Student: The target is a DUF4404 family protein from Actinomadura: MTQNQQINAGPPREVEEALARVERLLDAHAGDLDEPGRARRDLADVREEADSDDPDTERMEGALTRLGRRVTGVAVLAEAVHALGTAIGVGG

The starting nanobody, numbered sequentially along its chain, is: DVQLQASGGGSVQAGGSLRLSCVASQNLDDDAYLGWYRQVPGSQRERVALIIDDVTKYAGSVEGRFTISRDNAKNSIYLQMNNLKPEDSAVYYCRALDDRDYWGQGTQVTVSS

This is the structural model for those sequences.
């Protein structure tokens, strides 16, 4: 239950900033997406793995690949998702 | 739980082809992470191909020679392996990664020069 001593084990600062940017842009542009619920689920999966003590990069790659396909129609969001993938090291 | 059954391995001379099949015991989501991996004794398992929906990715050593595909009606994942080389010899495993991580039992591919 109490794991507060692992607060510093969260994602690197660059990853956290990229995640937060995608989250804000997804909220702002959800109405422009065909399947915003699926996009939100995929982004939440990336956040959950990035916040964990032992992130699974292949799970994040899967979620980012699905998310990237869903946001191609919204340029600023697609750019943000690509930057998130680069920050995590699976966007390449 | 999903069970994966891999088949299609065998022995072939260099330059030959094989098609690996992996049958899932239950329907897989259209956007499931599905992959083929291989392992040579004494080495770590390496991913050779990935398919998520219609997005495919390949290891550089097999790009242009191997093709991953899926047939949702048959709950199956395939790896078409062309122009096989002795360095492709390995046990090949299929994988489905969703909430849980499922692996097939492996099928041996042996390529002789």
């Amino acid at each position: 239950m109490t794991q507060n001593q692992q607060i510093n084990a969260g994602p690197p600062r660059e990853v956290e900033e990229a995640l937060a940017r995608v989250e804000r842009l997804l909220d702002a542009h959800a109405g422009d997406l065909d399947e915003p619920g699926r996009a939100r689920r995929d982004l939440a999966d990336v956040r959950e793995e990035a916040d964990s003590d032992d992130p699974d990069t292949e799970r994040m790659e899967g979620a980012l690949t699905r998310l990237g396909r869903r946001v191609t129609g919204v340029a600023v969001l697609a750019e943000a998702v690509h930057a998130l993938g680069t920050a995590i090291g699976v966007g390449g | 739980d999903v069970q994966l059954q891999a088949s299609g391995g065998g022995s072939v001379q260099a330059g030959g082809s094989l098609r690996l099949s992996c049958v899932a015991s239950q329907n897989l989501d259209d956007d499931a992470y599905l992959g083929w991996y291989r392992q040579v004794p004494g080495s770590q398992r390496e991913r050779v191909a990935l398919i998520i929906d219609d997005v495919t990715k390949y290891a550089g050593s097999v790009e242009g020679r191997f093709t991953i595909s899926r047939d949702n009606a048959k709950n199956s994942i395939y790896l078409q392996m062309n122009n096989l080389k002795p360095e492709d010899s390995a046990v090949y495993y299929c994988r489905a990664l969703d909430d849980r991580d499922y692996w097939g039992q492996g099928t041996q591919v042996t390529v002789s020069s």

Where do they meet?

Tutor: On a mostly helical, highly charged surface. Target Glu58 and Glu61 supply negative charge, Arg38, Arg59, Arg66, Arg69 and Arg70 supply positive charge, and Gly62 and Thr65 lie among them. Every structure and outcome here is computed, not measured.

Student: What does I52A+V55F+D99G do to the nanobody?

Tutor: Predicted affinity falls sharply. In the starting design, CDR2's Ile52 rests on target Gly62 and Thr65, Val55 touches target Thr65 and Arg69, and CDR3's Asp99 makes a backbone hydrogen bond to target Arg59. The variant has no reliable placement, but shrinking one CDR2 side chain while enlarging another may spoil the fit.

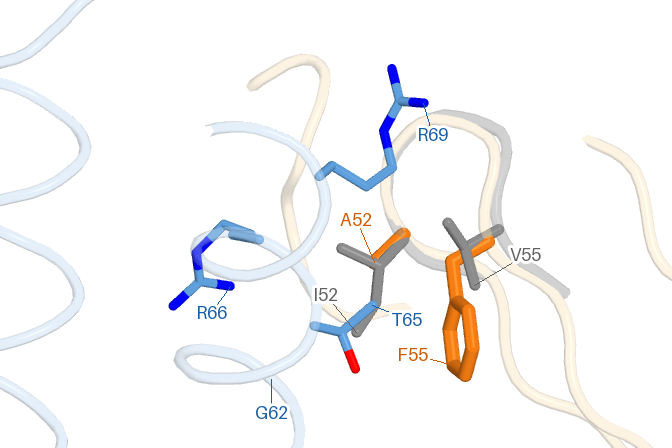
V55F and I52A overlaid on the earlier pose near target Gly62, Thr65, Arg66 and Arg69, with old side chains gray, new ones orange and target residues blue. Only one of the repeated predictions is pictured each time, with dashes for its possible hydrogen bonds; only those that persist from model to model count as bonds in the text.

Student: And D31N+D54Y+R95K?

Tutor: It ranks far worse. CDR1's Asp31 forms salt bridges with target Arg38, Arg41 and Arg70, whereas neutral asparagine only contacts Arg66. Tyr54 gives up Asp54's bridge to target Arg69. Lys95 preserves Arg95's bridge to target Glu58, so the lost acids are likelier causes.

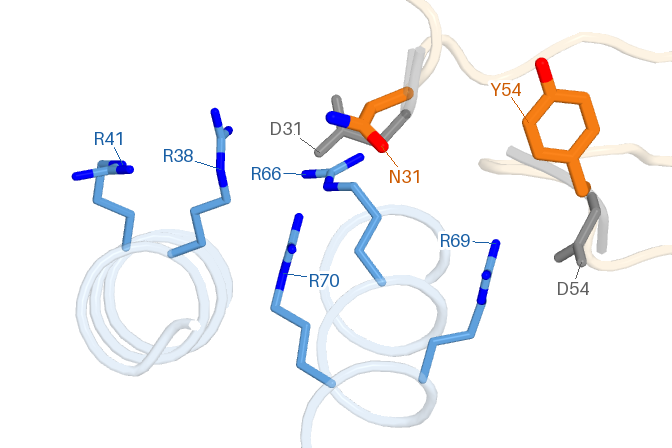
D31N and D54Y with target Arg38, Arg41, Arg66, Arg69 and Arg70.

Student: What about D53S+D99I?

Tutor: Predicted affinity is essentially unchanged, so the starting design remains the current lead. In CDR2, Ser53 replaces a salt bridge to target Arg69 with a hydrogen bond and packing. Ile99 keeps the bond to target Arg59, which uses the backbone.

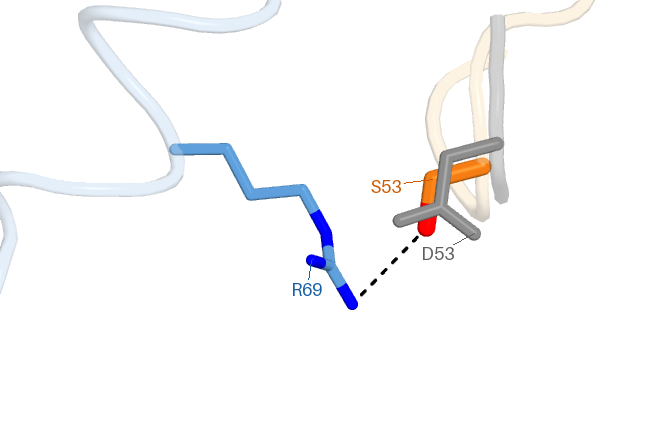
D53S beside target Arg69.

Student: How does I52A+D54E fare?

Tutor: It is a much poorer predicted binder, with no dependable pose. Alanine offers less surface to target Gly62 and Thr65, while glutamate keeps Asp54's charge but may overreach target Arg69. Either could matter.

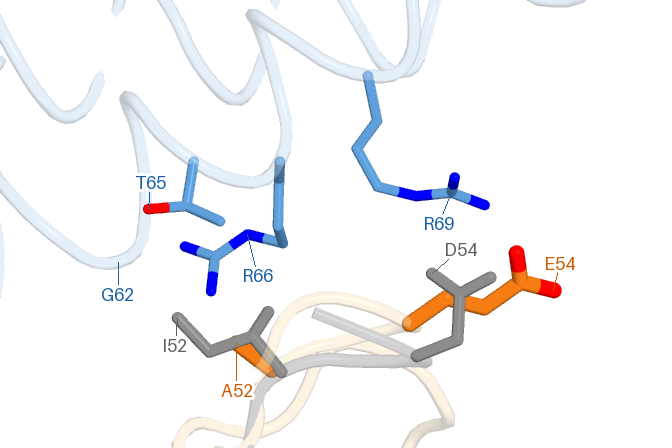
I52A and D54E on the earlier pose, near target Gly62, Thr65, Arg66 and Arg69.

Student: And D31E+D101Y?

Tutor: Predicted affinity is far lower, and the placement is uncertain. Asp31's arginine cluster may need a short acid. However, CDR3's Asp101, which only grazes target Arg59, also becomes a bulky aromatic, so the cause stays open.

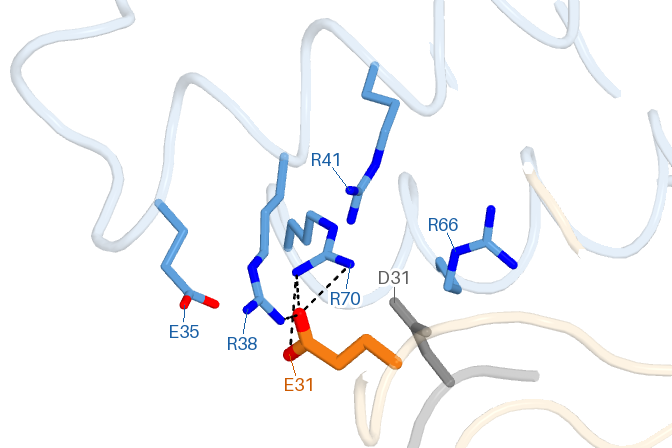
D31E with target Glu35, Arg38, Arg41, Arg66 and Arg70.

Student: What happens with L97E+D98Y+R100E, all in CDR3?

Tutor: They are predicted to impair binding severely, leaving no trustworthy pose. Leu97 lies against target Glu58 and Arg59, so glutamate there could be repelled by Glu58. Asp98's backbone bond to Arg59 and Arg100's faint contact with it may also be disturbed.

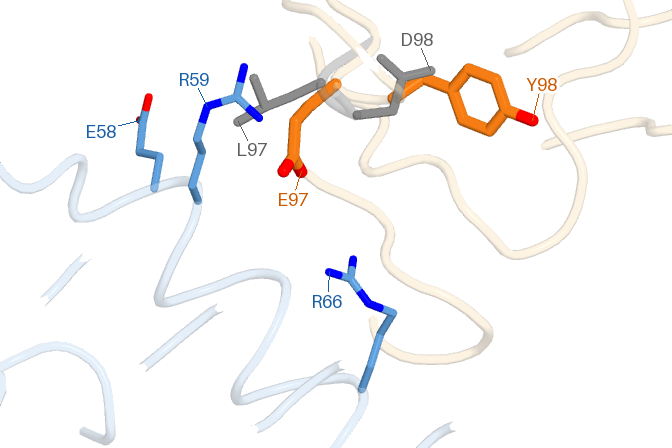
L97E and D98Y placed on the earlier pose beside target Glu58, Arg59 and Arg66.

Student: And Y33T+V55F+D99G?

Tutor: This ranks far worse, without a clear pose. CDR1's Tyr33 covers target Glu58 with a ring that threonine cannot match. V55F and D99G also appear in the first variant, so they may contribute to both results.

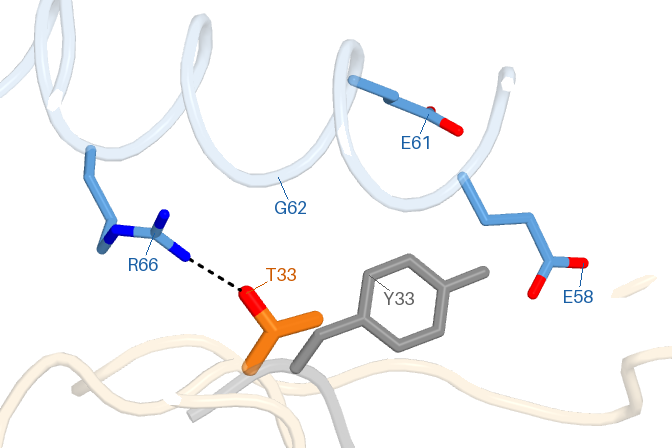
Y33T with target Glu58, Glu61, Gly62 and Arg66.

Student: What about R95K+D98T?

Tutor: Predicted affinity rises, and this becomes the current lead. In CDR3, Lys95 bridges to target Glu58 as arginine does, and Thr98 retains the backbone bond to target Arg59. These matching contacts don't explain the gain.

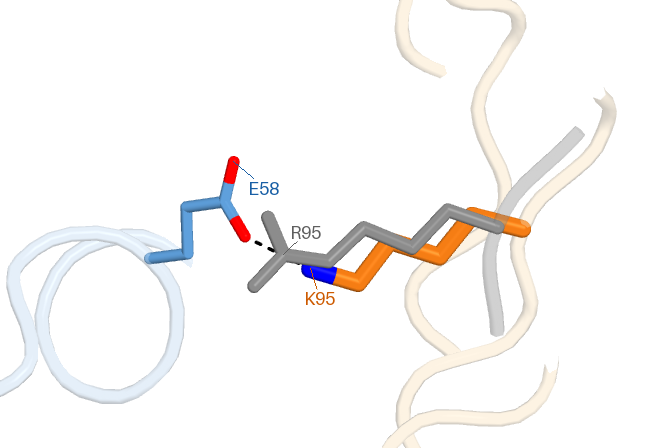
R95K beside target Glu58.

Student: What does V55Y+K57G+R100G do to that lead?

Tutor: Predicted affinity drops steeply. Tyr55 still touches target Thr65 and Arg69, and position 100 remains marginal. But glycine removes the salt bridge from CDR2's Lys57 to target Glu61, a plausible cause, and Asp99's backbone bond to target Arg59 also disappears.

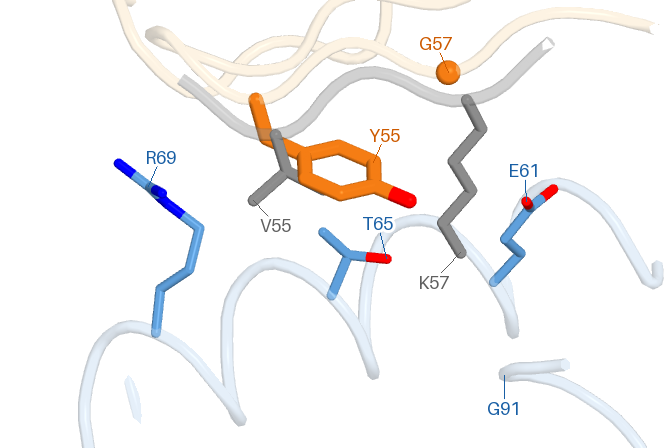
V55Y and K57G with target Glu61, Thr65, Arg69 and Gly91.

Student: And D31N+K95T+D99S?

Tutor: That is a far poorer predicted binder, with an unresolved pose. Asp31 pairs with target Arg38 and Arg70, and Lys95 with target Glu58. Neutralizing both probably costs more than changing Asp99, whose contact uses its backbone.

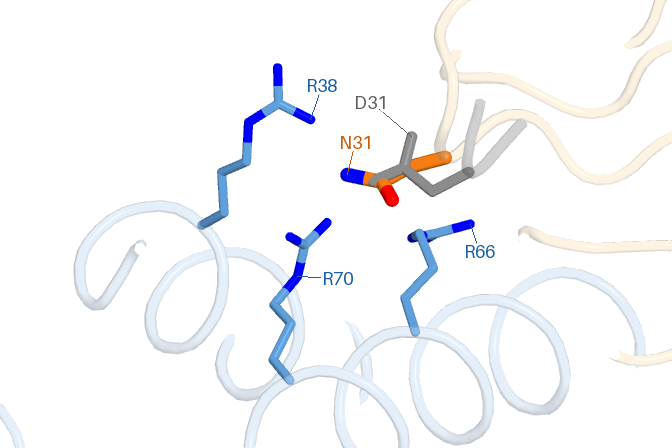
D31N overlaid on the earlier pose near target Arg38, Arg66 and Arg70.

Student: How about I52S+T98D?

Tutor: It ranks much worse and has no credible placement. Small, polar serine seems a poor replacement for Ile52 against target Gly62 and Thr65. Restoring Asp98 also undoes part of the earlier improving pair.

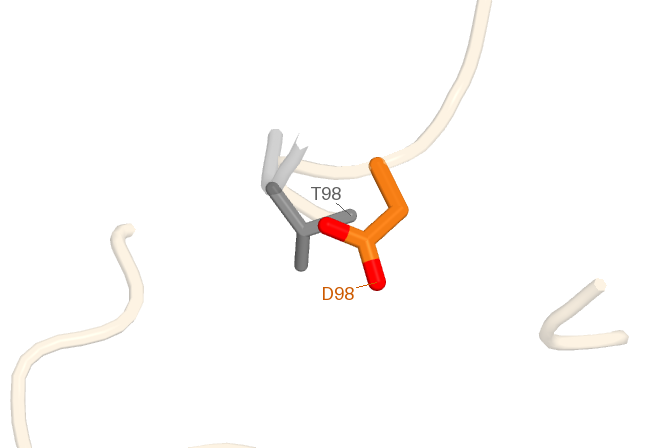
T98D on the earlier pose, with no target residue close enough to draw.

Student: And L50N+K57Y+T98L?

Tutor: Predicted affinity is much lower, again with the pose in doubt. Tyrosine cannot reproduce Lys57's salt bridge to target Glu61. CDR2's Leu50 only brushes that glutamate, and Thr98 binds through its backbone, though either substitution could alter loop shape.

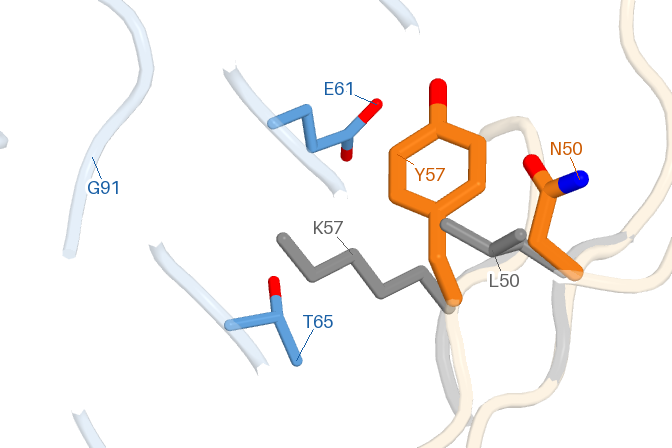
K57Y and L50N laid onto the earlier pose near target Glu61, Thr65 and Gly91.

Student: What follows from Y33L+D54N+D99G?

Tutor: A large fall in predicted affinity. Leu33 touches target Glu58 but lacks Tyr33's hydrogen bond, and Asn54 loses the bridge to target Arg69. Gly99 keeps its backbone bond to target Arg59, while Thr98 loses its own. A new bridge from framework Arg47 to target Glu58 apparently cannot compensate.

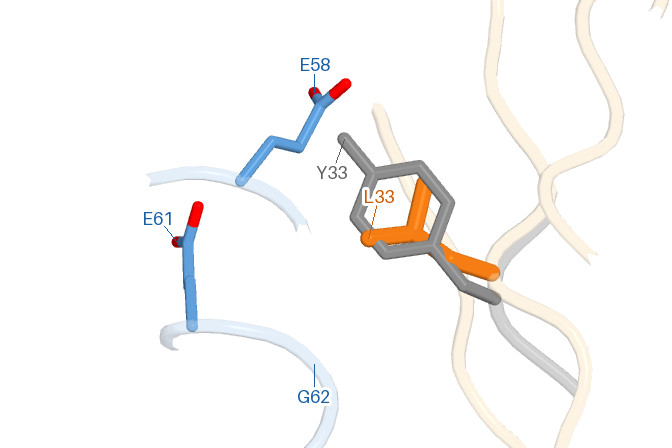
Y33L with target Glu58, Glu61 and Gly62.

Student: And D53Q+T98D?

Tutor: It ranks worse. Gln53 touches target Arg69 without a salt bridge, and Asp98 loses steady contact with the target. Since an earlier variant tolerates losing the charge at 53, the reversal at 98 is a reasonable suspect, though glutamine may also fit poorly.

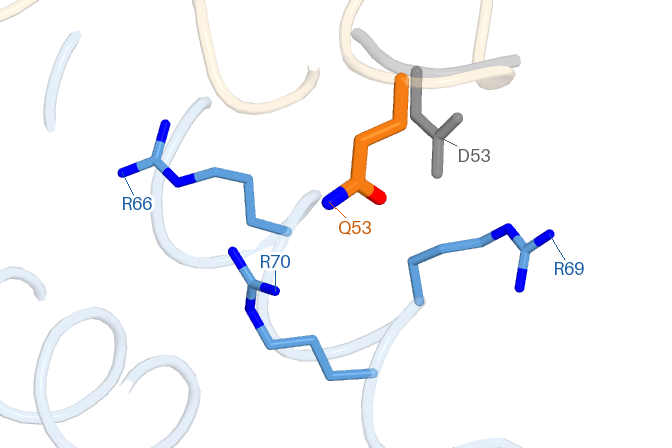
D53Q near target Arg66, Arg69 and Arg70.

Student: What about D31S+I52V+K57H?

Tutor: These are predicted to impair binding greatly, and no pose is convincing. Serine removes the charge facing target Arg38 and Arg70, valine trims the side chain over Gly62 and Thr65, and mostly neutral histidine is a doubtful partner for Glu61. Their effects cannot be separated.

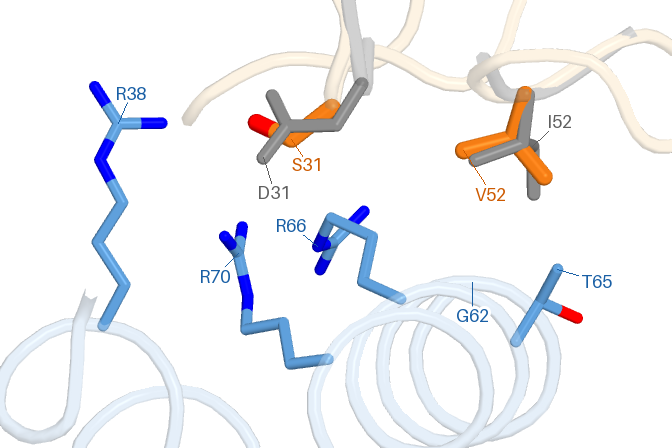
D31S and I52V on the earlier pose with target Arg38, Gly62, Thr65, Arg66 and Arg70.

Student: And Y33F+L50I+D53S?

Tutor: Predicted affinity is higher, making this the current lead. Phe33 loses the hydrogen bond to target Glu58 but lies against both Glu58 and Gly62, and Arg47 gains a bridge to Glu58. Ile50 remains peripheral, Ser53 gives up the Arg69 bridge and just skims target Arg66, and Asp99's backbone bond goes. Better ring packing may help, but no substitution is isolated.

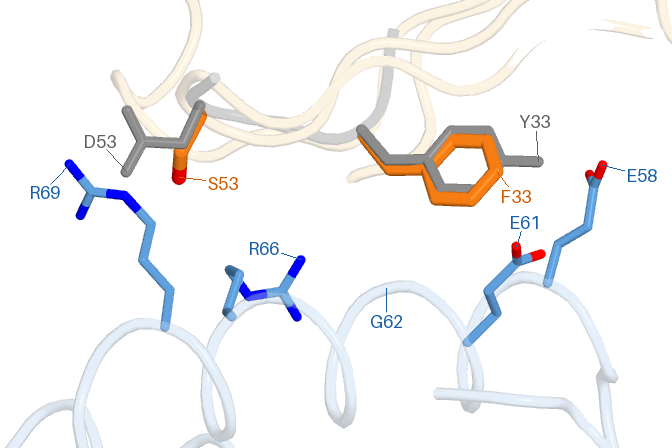
Y33F and D53S with target Glu58, Glu61, Gly62, Arg66 and Arg69.

Student: Which design is best overall?

Tutor: That one, carrying Y33F+L50I+D53S+R95K+D98T. It ranks better than the start, with a moderately confident predicted interface.

Its sequence is: DVQLQASGGGSVQAGGSLRLSCVASQNLDDDAFLGWYRQVPGSQRERVAIIISDVTKYAGSVEGRFTISRDNAKNSIYLQMNNLKPEDSAVYYCKALTDRDYWGQGTQVTVSS

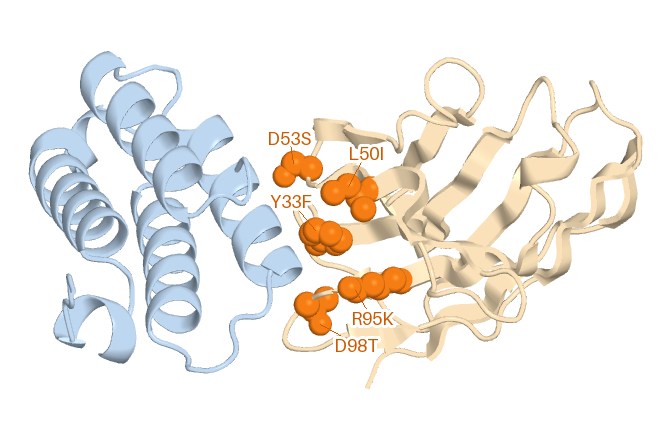
The final complex, with the target pale blue, the binder pale orange and side chains differing from the start as orange spheres.

Student: So what does this target want from a binder?

Tutor: The predictions favor matched charges around a snug nonpolar patch. Binder Asp30 and Asp31 meet target Arg38, with Asp31 also reaching Arg70, and Asp54 meets Arg69. Binder Arg47, Lys57 and Lys95 answer target Glu58 and Glu61, while framework Tyr37 hydrogen-bonds to Glu58. The packing comes from an aromatic ring at 33 over target Glu58 and Gly62, Ile52 and Val55 around Thr65, and Leu97 against Glu58 and Arg59.

Position 53 tolerates serine, and 99 appears able to lose its charge. Because the substitutions come in groups, the warnings are inferences: avoid neutralizing 31, 54, 57 or 95, shrinking 52, removing the ring at 33, enlarging 55, or placing an acid at 97 beside target Glu58.